Side-chain replacements in a nanobody against a RelE/ParE family toxin

A lone tryptophan stood among the leucines and charged residues of the binding site, a surface of helix and strand on a type II toxin-antitoxin system RelE/ParE family toxin from a Flavobacteriales bacterium. All structures and outcomes described here came from prediction, and none from experiment.

Target sequence: MTLEVSTSARQRLLGIWKRIRDGSSVERAEKVEERLLLRANELLAEPLKGPPEPHLAELNEGHRFLLLGRYKIIYRIIGEVIHITDFFDTKQHPSRMRG

Starting nanobody: QVQLVESGGGLAQAGGSLRLSCAASGRTFSIRAMAWFRQPPGKEREFVAAGYVLGDITYYADSVKGRFTISRDNAKNTVYLQMNSLKPEDTAVYYCAAGRHFSGMDPDEYTYWGQGTQVTVSS

In silico complex, binder last:
């Protein structure tokens, strides 16, 4: 199994990092980024760990999620690749979630 | 505050291999991502590979997938690019870059840059 972070998910993660840097500190932004990426990395050992994501169910593409604090890590498995599709802030409307 | 020094460039034959190294010094605790870019003769700088400092999170340009491998030795603050099955179009100056967050293909996301090392692949 390999893990791939999509361009869209990378952009979302960068947005989270910048917002925390601006509202708190670089050190806090680095810790949150580290926790999100380490949480996603757990999927290499346990790819089916996250339950199905109900807000993306209509796509019928097998999206799952992991929680970390207020964030969802949205992913799907295609063959031998785990695709991270979003780092979603649950304070935002679910229609902004990316599949 | 961070210095990056590339090494391992040189001349190779098509089908051959080279291993590039990039040693980081200075305030290396602030580095979260390291990457390789390259600039072919007469072309703009292009992305090759990147890795986040923790875990097995890596990213490759389509043109090098399956041939190049980025790896890291945390004890030496060094990142490597193993280049196999080399082709003449891999000829370029290869640059090491480092960033303070998970960075991707955009060079503007990287704060620190090395001086470059020449790789030449003859047919």

Numbering ran sequentially along each chain, without an antibody scheme. At the start, the binder's CDR2 lay against target E34, L37, L38, N41 and L44, while CDR3 reached target W17 and its surroundings. Binder R32 and R100 formed salt bridges with target E30. Each mutant was built on, and compared with, the best design so far, called the baseline.

1. E109Q removed a charge from a CDR3 residue with no lasting target contact. The predicted result was an improvement, and it became the baseline. Q109 made no lasting contact either, but binder T58 gained a backbone hydrogen bond with target V5, and binder Y59 met target S6 and T7. Contacts with target L14 and L38 were lost. Any benefit was presumably indirect.

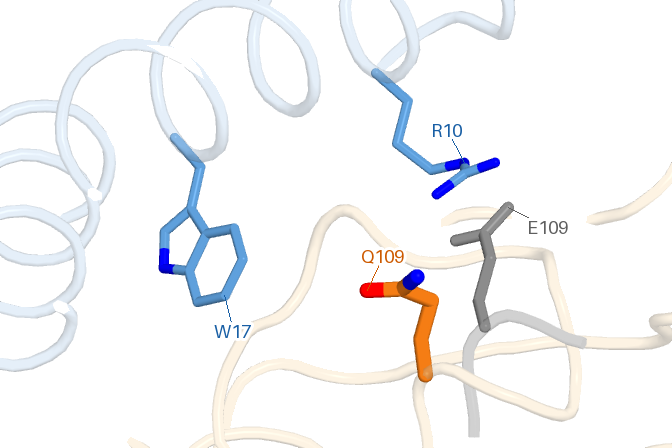
E109Q with target R10 and W17; close-ups show the old side chain in gray, the new in orange and target residues in blue. In every panel, a dashed line is a polar contact in that particular model; the text follows the consensus of the predictions, so the two can differ.

2. T58L replaced the CDR2 threonine whose backbone paired with that of target V5. With this modification, predicted affinity fell sharply, and T58 stayed. The mutant could not be placed reliably on the target. Leucine can form the same backbone bond, so the contacts left the loss unexplained.

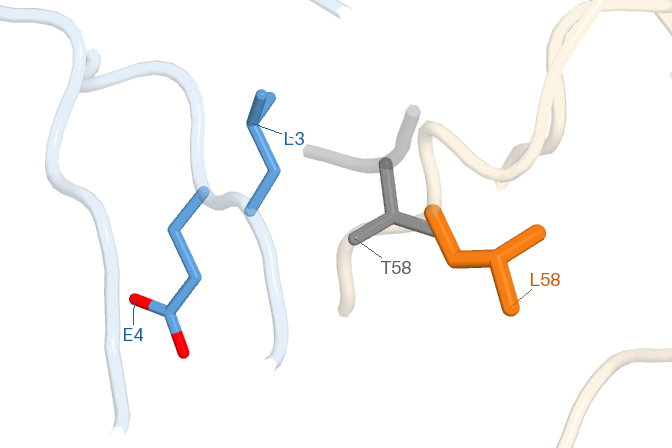
T58L with target L3 and E4.

3. Y52F removed the hydroxyl from a CDR2 ring resting against target E34 and L37. By the model's reckoning, this mutant was a far stronger binder than the baseline, and it was carried forward. F52 lay against target L37 and L38, a leucine pair that probably suited a less polar ring. Binder R32 also reached target E34, and binder H101 hydrogen-bonded to target E33.

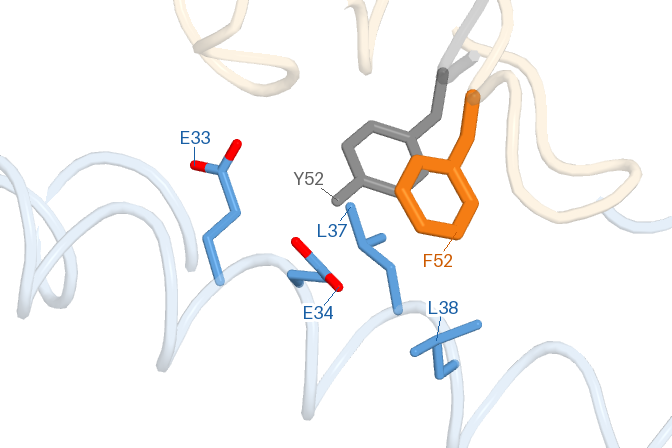
Y52F with target E33, E34, L37 and L38.

4. F102W enlarged a CDR3 residue that touched target L37 and bonded through its backbone to target E33. The replacement strongly disfavored predicted binding and was dropped. W102 kept both contacts and pressed against target E33, but other binder residues lost links to target E4, T7 and R10. The larger ring may have shifted the binder's seating.

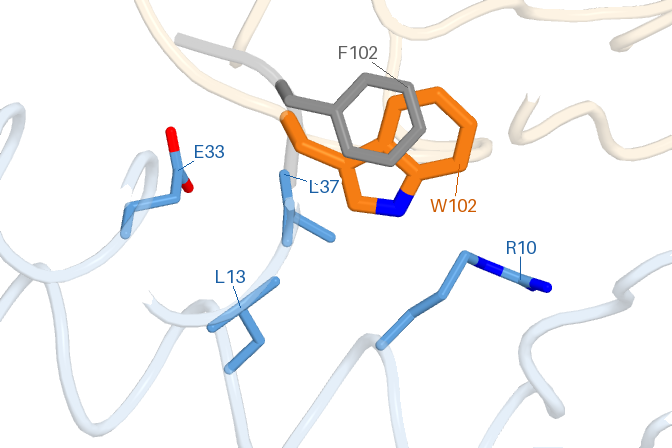
F102W with target R10, L13, E33 and L37.

5. G104F put a ring on a CDR3 glycine that only grazed target L14. All told, the mutant was predicted to bind much more weakly, so G104 remained. F104 leaned on target R10, but that contact perhaps could not repay the loss of glycine's compactness and backbone freedom.

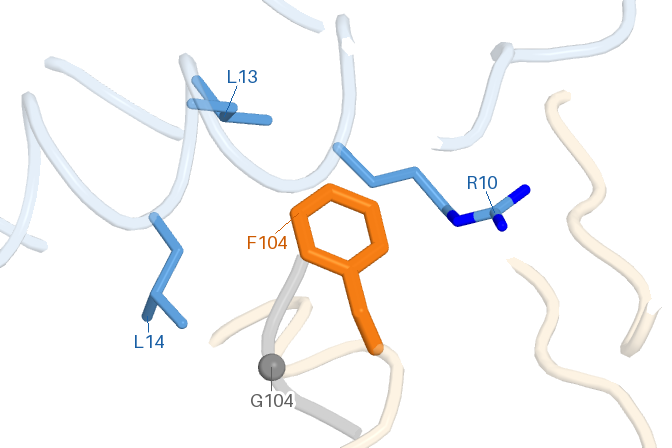
G104F with target R10, L13 and L14, the old binder overlaid on the new pose.

6. S103E replaced a CDR3 serine that nestled against target L13 and L14, hydrogen-bonded to target E33, and made backbone bonds to target R10 and E33. The modelled mutant engaged the target far less strongly than the baseline did and was discarded. Of those contacts, E103 kept only the bond to target R10. A longer, acidic side chain probably fitted poorly beside leucines and another glutamate.

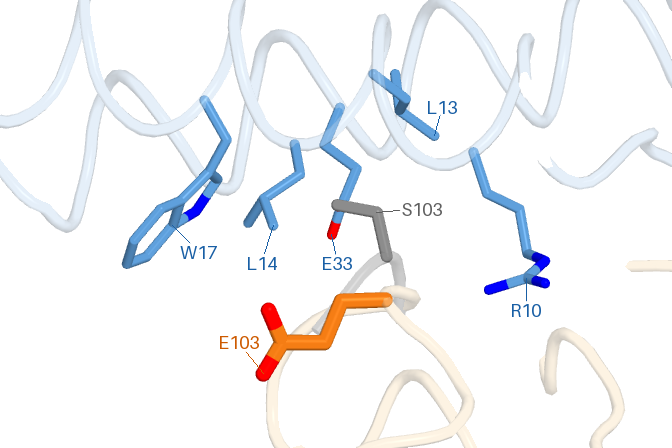
S103E with target R10, L13, L14, W17 and E33.

7. Y59R exchanged a CDR2 ring lying against target V5 and R10 for a flexible, positive side chain. The prediction was a large setback, leaving the baseline unchanged. No dependable binding geometry emerged. Loss of the ring and repulsion from target R10 were both plausible causes.

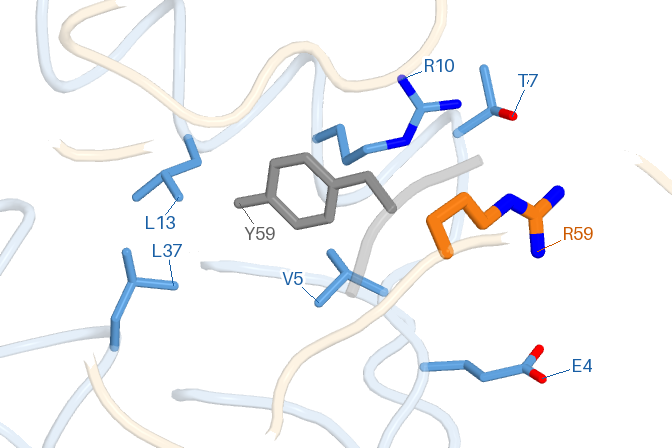
Y59R with target E4, V5, T7, R10, L13 and L37.

8. F102L removed the CDR3 aromatic ring beside target L37, at the residue whose backbone bonded to target E33. Through this replacement the computed affinity fell, and F102 stayed. L102 preserved both contacts and added a backbone bond to target R10, but binder D62, H101 and S103 lost hydrogen bonds. Taken with F102W, this suggested that phenylalanine's shape best supported the surrounding network.

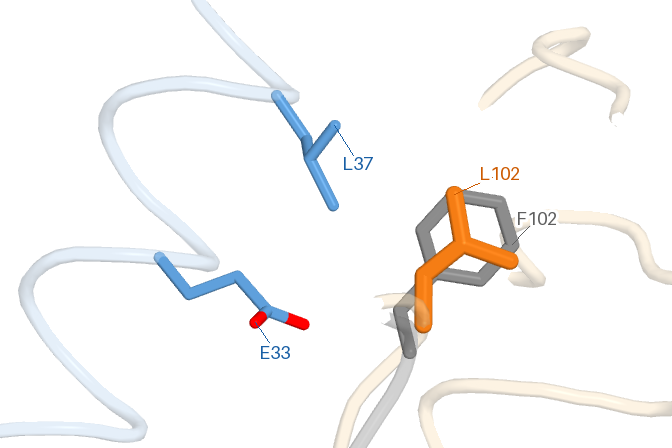
F102L with target E33 and L37.

9. F52I+I57H altered CDR2, where F52 touched target L37 and L38, and I57 touched target L3, L37 and N41. The model judged this mutant a far weaker binder than the baseline, and neither replacement was kept. It yielded no trustworthy complex. Hydrophobic cover over target L37 may have suffered, though neither replacement could be blamed alone.

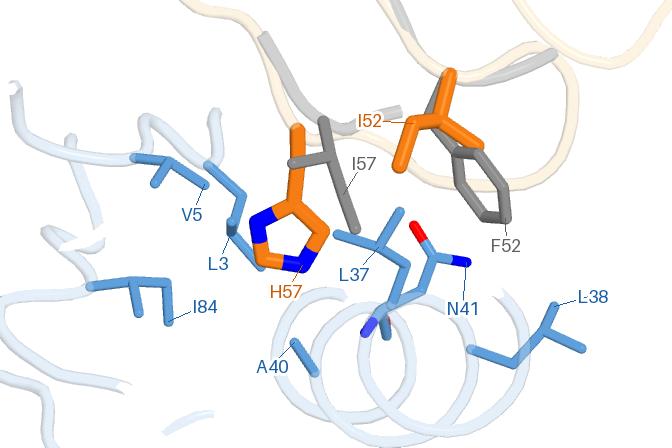
F52I+I57H overlaid on the earlier design's pose, with target residues including L3, L37, L38 and N41.

10. L54H replaced a leucine that rested on target E34. This change within CDR2 disfavored predicted binding and was set aside. H54 touched target L38 instead, while binder D56 traded its backbone bond to target N41 for one with target L3. Leaving target E34 may have moved the loop into a poorer position.

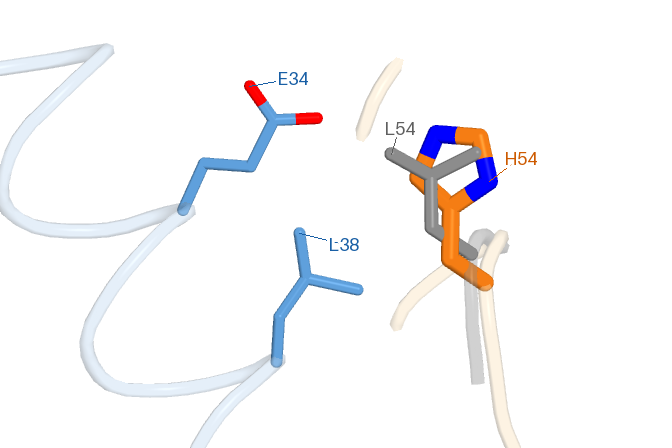
L54H with target E34 and L38.

11. G55T added a branched side chain to a CDR2 glycine that scarcely reached target N41. Overall, the mutant was expected to bind much more weakly, and G55 was retained. T55 contacted target L37, L38 and N41, but binder R32, F52 and I57 each lost packing. The threonine apparently gained its contacts by crowding out its neighbors.

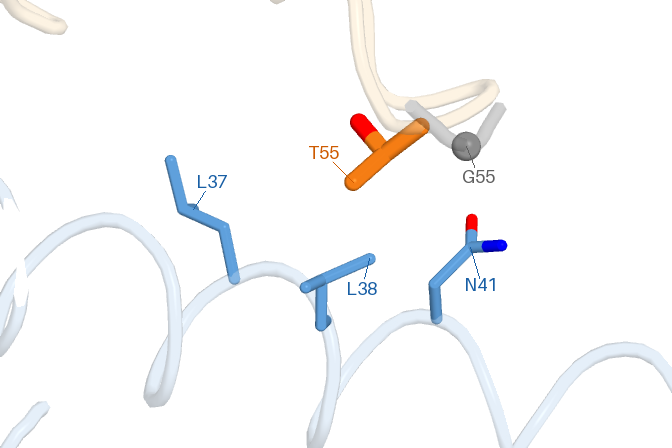
G55T with target L37, L38 and N41.

12. D56M replaced the CDR2 aspartate whose backbone bonded to target N41. In the prediction, the mutant engaged the target far less strongly than the baseline did, so D56 stayed. Its placement was uncertain. The backbone contact did not explain this, although aspartate often stabilizes turns and may have done so here.

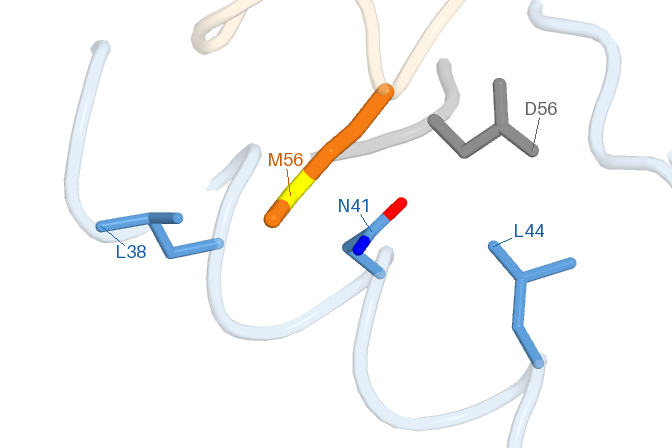
D56M with target L38, N41 and L44.

13. L54R+I57V changed the CDR2 leucine touching target E34 and shortened the isoleucine touching target L3, L37 and N41. The computed verdict was an improvement, and both replacements entered the baseline. R54 formed a salt bridge with target E34 and lay along target E34 and L38. V57 retained target L3 and N41, and binder F52 gained target E34. Charge pairing was a plausible reason, but neither replacement was tested alone.

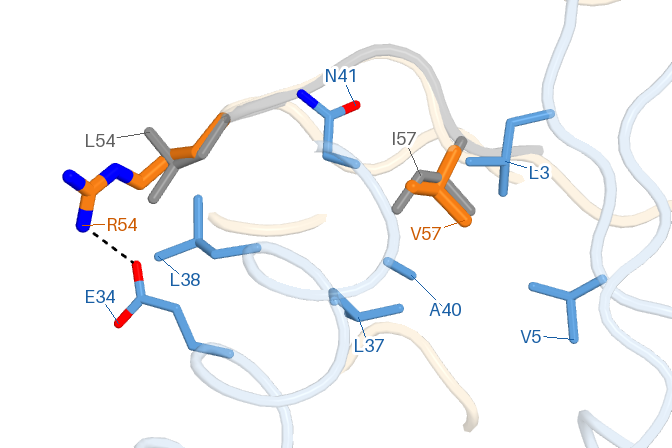
L54R+I57V with target residues including L3, E34, L37, L38 and N41.

14. G55D placed an acid at the CDR2 glycine that brushed target N41. So modified, the binder's predicted affinity dropped steeply, and the baseline stood. No convincing bound arrangement was found. As threonine had also fared badly, the loop probably needed glycine's small size or flexibility.

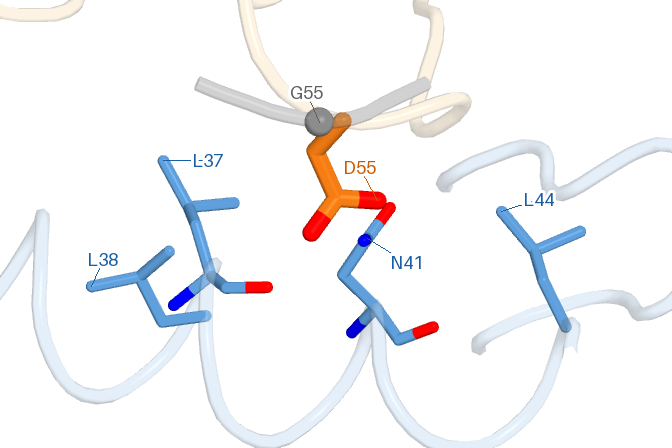
G55D overlaid on the earlier design's pose, with target L37, L38, N41 and L44.

15. T58L was tried again, with the CDR2 threonine now paired backbone to backbone with target L3 and V5, and its hydroxyl bonded to the backbone of target L3. By the model's estimate, the mutant was a stronger binder than the baseline and took its place. L58 kept the backbone pairing, binder Y59 moved from target V5 to S6 and T7, and binder R32 regained its salt bridge with target E30. The contrast with mutant 2 suggested that the intervening CDR2 replacements had changed what this position could accept.

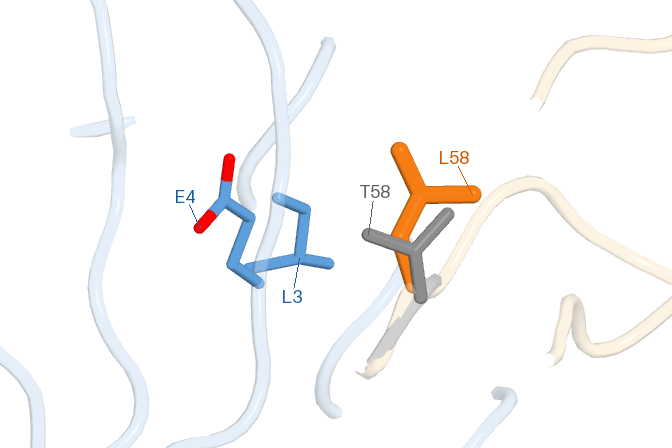
T58L with target L3 and E4.

16. Y59H replaced the tyrosine that lay against target S6, T7 and R10 and hydrogen-bonded to target T7. This CDR2 replacement had a roughly neutral influence on predicted binding, so Y59 stayed. H59 touched target T7 and R10 and bonded to the backbone of target V5. Another polar ring could apparently serve where arginine had not.

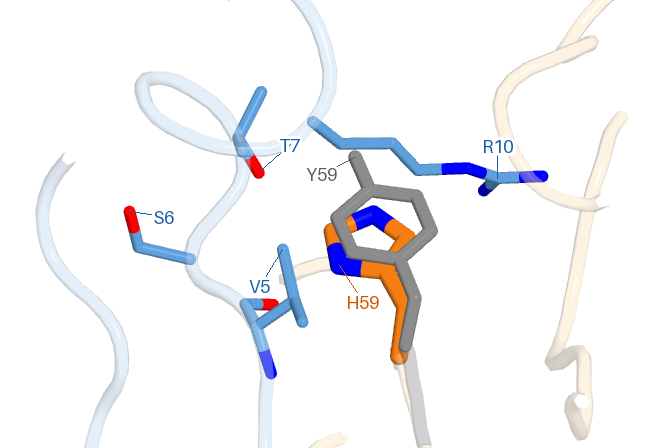
Y59H with target V5, S6, T7 and R10.

17. F102W was repeated on the newer baseline, where CDR3 F102 still touched target L37 and made its backbone bond to target E33. All told, the mutant was again predicted to bind far more weakly and was dropped. W102 added contacts with target V5, R10 and L13, but binder R32 lost its salt bridge to target E30, and binder D62 its bond to target T7. Extra bulk again seemed to cost polar contacts elsewhere.

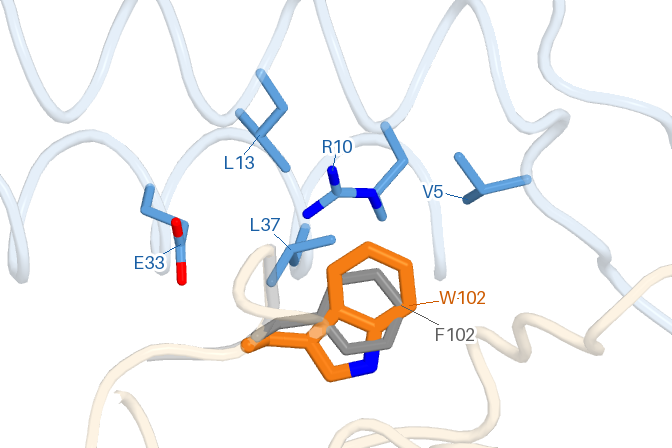
F102W with target V5, R10, L13, E33 and L37.

The best design was mutant 15, carrying Y52F+L54R+I57V+T58L+E109Q. It was predicted to bind far better than the starting nanobody, with a confidently modelled interface.

Final nanobody: QVQLVESGGGLAQAGGSLRLSCAASGRTFSIRAMAWFRQPPGKEREFVAAGFVRGDVLYYADSVKGRFTISRDNAKNTVYLQMNSLKPEDTAVYYCAAGRHFSGMDPDQYTYWGQGTQVTVSS

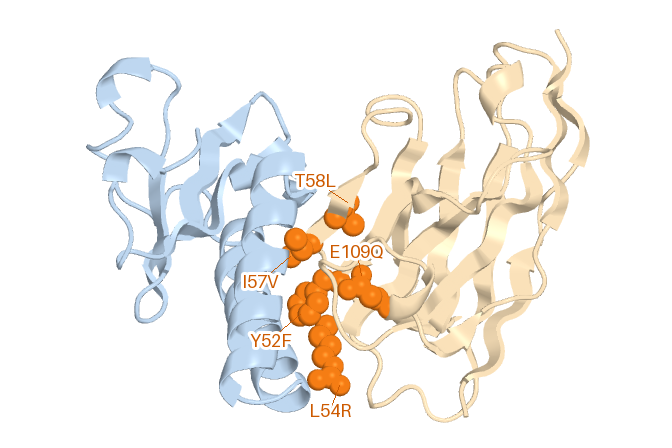
The final complex, with the target in pale blue, the binder in pale orange and side chains that differ from the start as orange spheres.

The predictions favored a CDR2 that covered target L3, L37 and L38 with hydrophobic side chains, here binder F52 and V57, and paired its backbone at position 58 with the target strand. Binder position 59 suited a polar ring, tyrosine or histidine. Binder R32, R54 and R100 supplied positive charge opposite target E30 and E34. In CDR3, H101 met target W17, while phenylalanine at 102 and a small, hydrogen-bonding serine at 103 were preferred around target E33.

The predictions disfavored the side chains tried at binder G55 and G104, methionine at 56, arginine at 59, glutamate at 103, and either tryptophan or leucine at 102. Added local contacts often came with losses elsewhere, and leucine at 58 was favored only after the neighboring CDR2 residues had changed.